# Fitting a nanobody to ThiS, one side chain at a time

How do you grip a surface that is partly greasy and partly charged? That is the problem posed by our site on the bacterial sulfur carrier protein ThiS, where a strand lies beside a helix and leucines sit among glutamates and arginines.

Here is the target: MPTPLGRQCETMKVIIRNPRRQELEVHGRRRVADLLRELGLNPESHVVIRGDDLLTSDEWLQETDTVEVVSAISGGQG

And here is our starting nanobody: AVQLQASGGGFVQPGGSLRLSCAASGFTDSIKGMGWFRQAPGKEREFVSAIGGSGGSIYYADSVKGRFTISRDNSKNTVYLQMNSLRAEDTATYYCAANTRPGLVQTSTYLYWGQGTQVTVSS

We number each chain sequentially, without an antibody numbering scheme. Every structure and binding outcome here is computed, not measured. Each mutation goes into the working design, the best one so far, and is judged against it.

## Threonine 109 to asparagine

With threonine 109 to asparagine, the modelled complex seems more tightly bound. In the binder's CDR3 loop, Thr109 only grazes the target's Gly40, while Asn109 grazes Leu39 as well. Such faint contacts hardly explain the gain. We carry Asn109 forward.

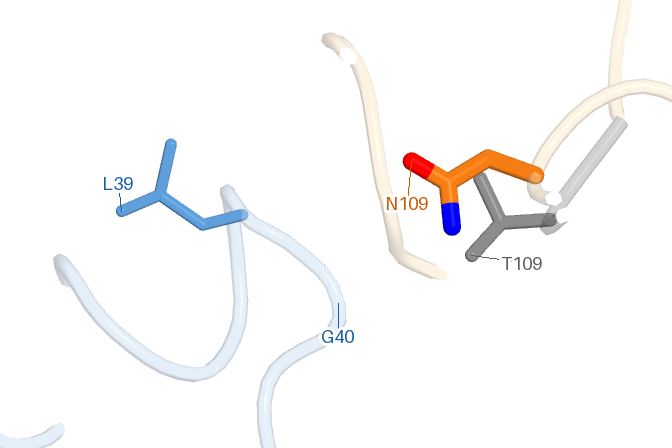
Threonine 109 to asparagine, with the old side chain gray, the new one orange, and the target's Leu39 and Gly40 blue. Each close-up shows one of several predicted models, with close polar atoms joined by dashes; the description keeps to bonds found in a majority of the models.

## Valine 105 to lysine

For valine 105 to lysine, the prediction is a large impairment. Val105, also in CDR3, nestles against the target's Leu24 and Leu39, spanning strand and helix. With lysine, the binder cannot be placed reliably. Presumably a long, charged side chain is unwelcome between two leucines, and we keep valine.

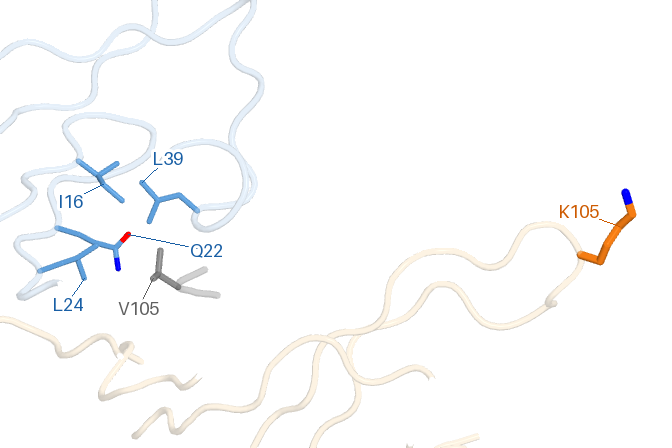
Valine 105 to lysine, overlaid on the earlier pose, with the target's Ile16, Gln22, Leu24 and Leu39.

## Asparagine 99 to glutamine

The asparagine 99 to glutamine variant is one to drop: it is predicted to bind far worse. Neither side chain at this CDR3 position keeps hold of the target. Elsewhere, the binder's Gly103 and Gln106 actually gain hydrogen bonds to the target's backbone, at Glu38 and Leu39 respectively. So the contacts don't explain the loss, and more hydrogen bonds need not mean a better design.

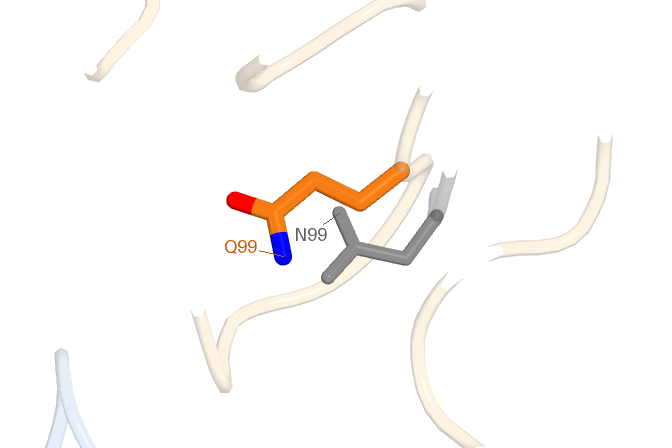
Asparagine 99 to glutamine, with no target residue near enough to draw.

## Proline 102 to glutamine

After proline 102 to glutamine, the binder is expected to bind about as before. Both residues lean from CDR3 onto Arg37 in the target's helix, which suggests that this contact doesn't need proline's ring. With nothing gained, Pro102 stays.

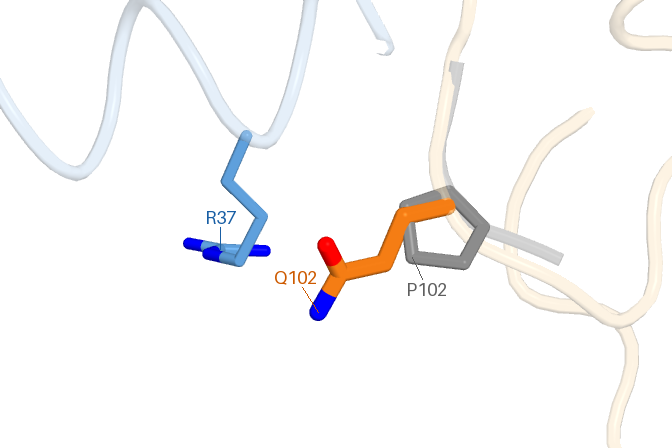
Proline 102 to glutamine, beside the target's Arg37.

## Serine 57 to aspartate

With serine 57 to aspartate, the computed complex seems far more loosely bound. We are now in CDR2, where Ser57 hydrogen-bonds to the target's Glu38. The aspartate design finds no convincing binding position. The likely trouble is that a hydrogen-bond donor has become a negative charge facing another negative charge. We keep serine.

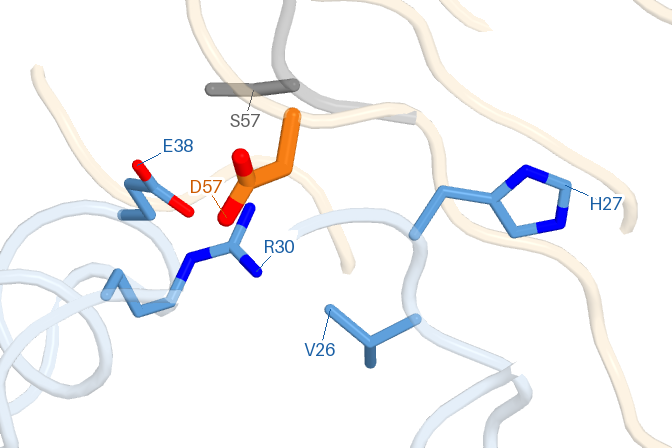
Serine 57 to aspartate, overlaid on the earlier pose, with the target's Val26, His27, Arg30 and Glu38.

## Serine 57 to glutamate

Serine 57 to glutamate comes out as a severe impairment in predicted binding. Where serine bonded to the target's Glu38, we again get an uncertain complex. Extra reach apparently doesn't rescue an acid here, even with the target's Arg30 nearby, so Ser57 remains.

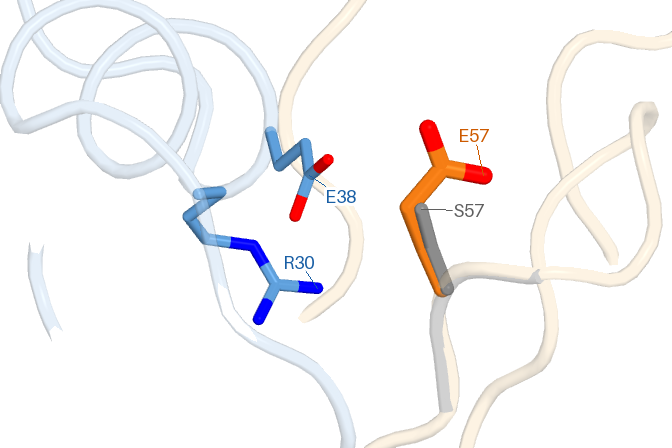
Serine 57 to glutamate, overlaid on the earlier pose, with the target's Arg30 and Glu38.

## Leucine 111 to aspartate

The leucine 111 to aspartate variant is a keeper, predicted to bind better. Neither residue makes lasting contact with the target, so the interface offers no explanation. Perhaps a charged group suits this part of CDR3 better than a greasy one. Asp111 joins Asn109 in the working design.

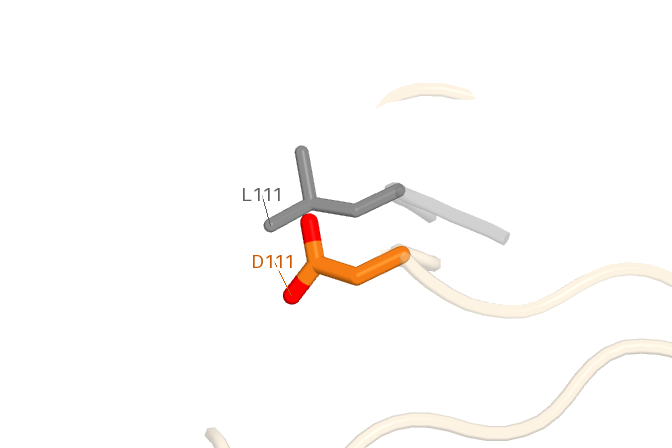
Leucine 111 to aspartate, with no target residue close enough to show.

## Isoleucine 58 to threonine

After isoleucine 58 to threonine, the binder is expected to bind more loosely. Ile58 in CDR2 both rests against the target's His27 and hydrogen-bonds to it, backbone to backbone. Threonine keeps the bond but loses the packing, and the binder's Tyr60 stops pressing on the target's Glu25. Isoleucine's nonpolar bulk may help seat this whole stretch, and we retain it.

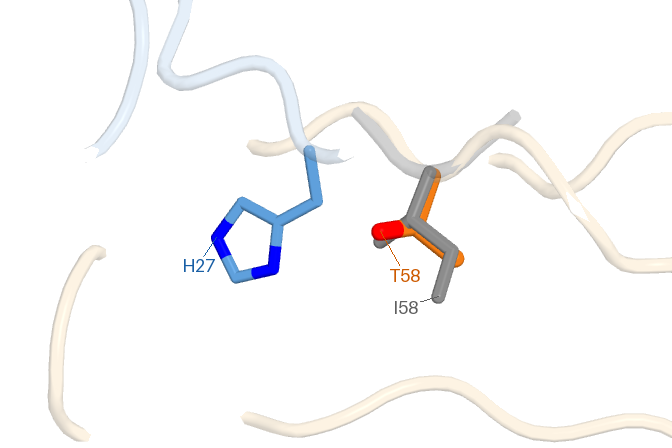
Isoleucine 58 to threonine, beside the target's His27.

## Tyrosine 59 to arginine

With tyrosine 59 to arginine, the modelled complex seems much more weakly held. Consider how much this CDR2 tyrosine does: it lies against the target's Val26, Leu35, Glu38 and Leu39, and hydrogen-bonds to Glu38. You might imagine arginine pairing with that glutamate, yet no dependable arrangement emerges. A flexible cation probably cannot replace a ring on this largely hydrophobic patch. Tyr59 stays.

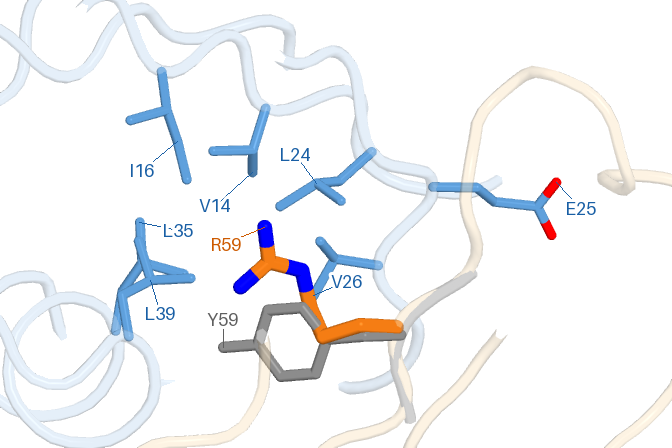
Tyrosine 59 to arginine, overlaid on the earlier pose, with target residues including Leu24, Val26, Leu35 and Leu39.

## Leucine 104 to isoleucine

For leucine 104 to isoleucine, the computed verdict is a large impairment. Both make a backbone hydrogen bond from CDR3 to the backbone of the target's Glu38, but only leucine also fits snugly against that residue. Moving the branch closer to the backbone may spoil the fit or strain the loop. We keep leucine.

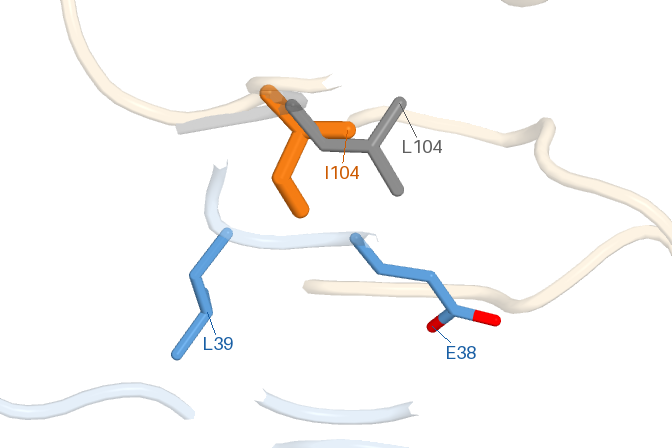
Leucine 104 to isoleucine, with the target's Glu38 and Leu39.

## Valine 105 to serine

We drop the valine 105 to serine variant, which is predicted to bind far worse. Serine still touches the target's Leu24 and makes hydrogen bonds to Gln22, but it lets go of Leu39. The binder's Pro102 also loses its packing against the target's Arg37. Polar bonds seem a poor trade for hydrophobic contact here.

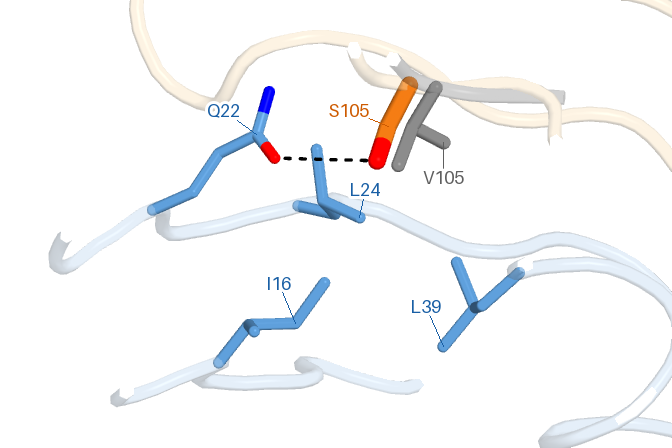
Valine 105 to serine, among the target's Ile16, Gln22, Leu24 and Leu39.

## Lysine 32 to asparagine

After lysine 32 to asparagine, the binder is expected to bind tighter. This CDR1 position has no persistent contact with the target, before or after, so the cause is unclear. It could be an indirect effect of loop shape or reduced positive charge. Asn32 enters the working design.

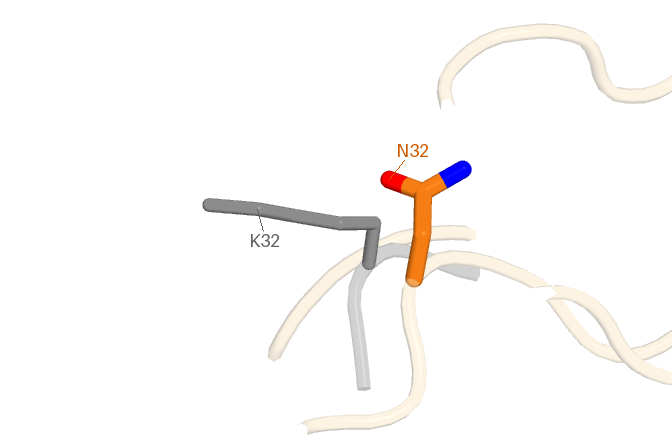
Lysine 32 to asparagine, with no target residue within drawing range.

## Asparagine 109 to aspartate

With asparagine 109 to aspartate, the modelled complex seems about as tightly bound. Either residue just brushes the target's Leu39, so this fringe appears to tolerate a small acid. The binder's Gly103 gains a backbone hydrogen bond with the target's Glu38, without evident benefit. We stay with Asn109.

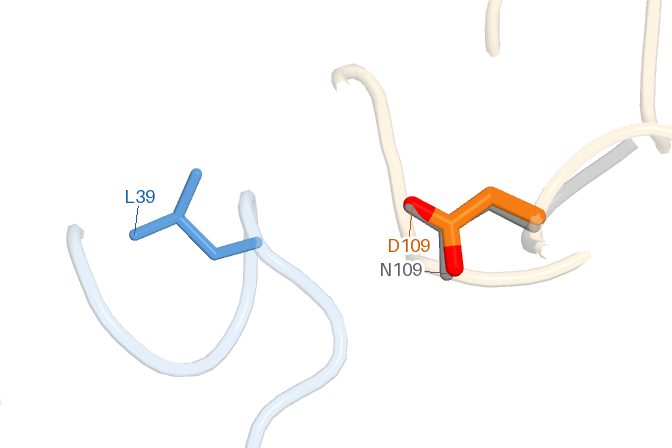
Asparagine 109 to aspartate, near the target's Leu39.

## Valine 105 to leucine

Valine 105 to leucine brings a large predicted impairment. In the working design, Val105 touches the target's Leu24 and Leu39 and makes a backbone hydrogen bond to Gln22. With leucine, the binder's placement becomes doubtful. Since leucine is hydrophobic too, we can infer that size and shape also matter. Valine stays.

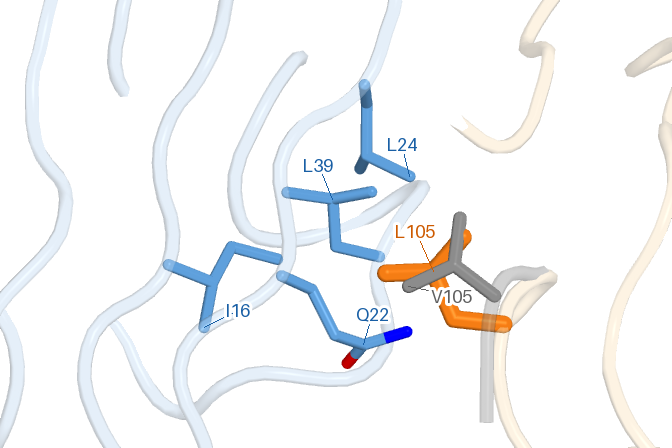
Valine 105 to leucine, among the target's Ile16, Gln22, Leu24 and Leu39.

## Asparagine 109 to tryptophan

The asparagine 109 to tryptophan variant goes out, with far worse predicted binding. Asparagine skims the target's Leu39, whereas tryptophan settles onto Gly40. The binder's Gln106 gains a hydrogen bond to the backbone of Leu39, but its Val105 loses the one to the target's Gln22. The bulky ring may be pushing CDR3 out of position.

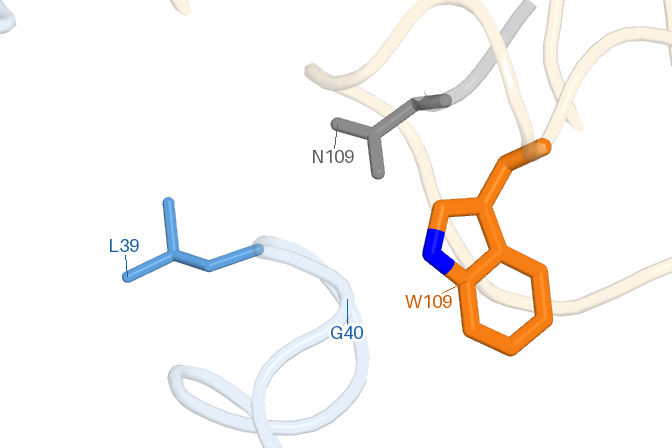
Asparagine 109 to tryptophan, with the target's Leu39 and Gly40.

## Isoleucine 58 to threonine, with Asn32 present

After isoleucine 58 to threonine, this binder is expected to bind far more loosely. Threonine keeps the backbone pairing with the target's His27 and now adds another hydrogen bond to it, but again gives up the packing. Both designs with this mutation suggest that the nonpolar contact matters, and Ile58 stays.

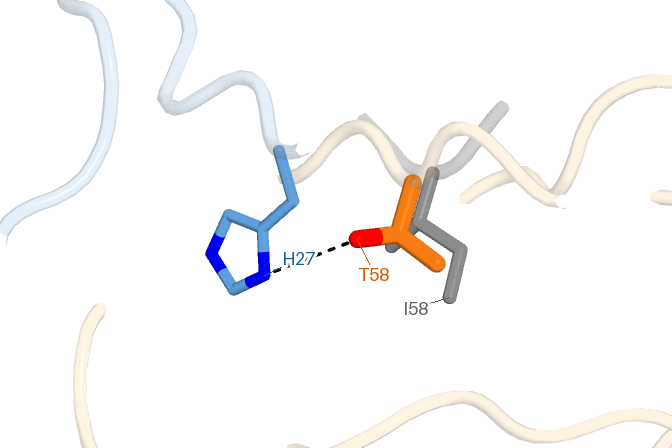
Isoleucine 58 to threonine, next to the target's His27.

## What ThiS asks of a binder

Our best design combines threonine 109 to asparagine, leucine 111 to aspartate and lysine 32 to asparagine. It is predicted to bind far better than the start, and its interface is modelled with confidence.

Here is its sequence: AVQLQASGGGFVQPGGSLRLSCAASGFTDSINGMGWFRQAPGKEREFVSAIGGSGGSIYYADSVKGRFTISRDNSKNTVYLQMNSLRAEDTATYYCAANTRPGLVQTSNYDYWGQGTQVTVSS

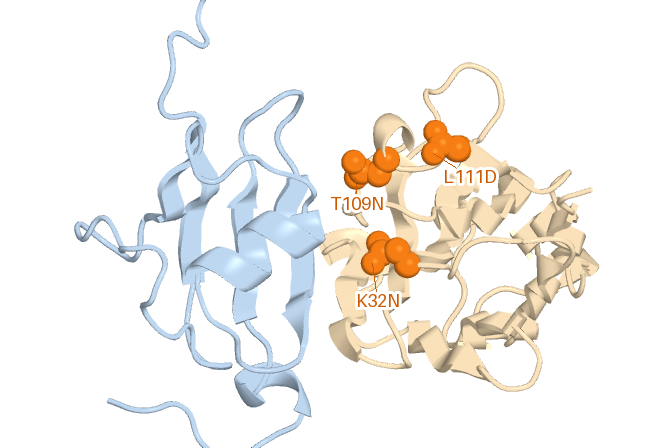
The whole final complex, with ThiS pale blue, the nanobody pale orange, and its Asn32, Asn109 and Asp111 side chains as orange spheres.

The predictions favor a binder that pairs its backbone with the target's strand: Ile58 with His27, and the framework's Tyr60 and Asp62 with Glu25 and Glu23. Around them, the binder's Phe47 covers the target's Leu24, its Lys65 rests on Glu25, and its Glu44 forms a salt bridge with Arg20.

Among the binder's side chains, they favor a small hydroxyl at 57, bonding to the target's Arg30 and Glu38, along with nonpolar isoleucine at 58, aromatic tyrosine at 59, leucine at 104 and compact valine at 105. Position 102 accepts proline or glutamine. The gains all come from small polar or acidic residues at the edge of the interface or beyond it, at 32, 109 and 111.

And what do the predictions warn against? Avoid acids at 57, positive charges at 59 and 105, great bulk at 109, and trading hydrophobic packing for hydrogen bonds. Be wary even of conservative swaps, because at 99, 104 and 105 they sharply weaken predicted binding.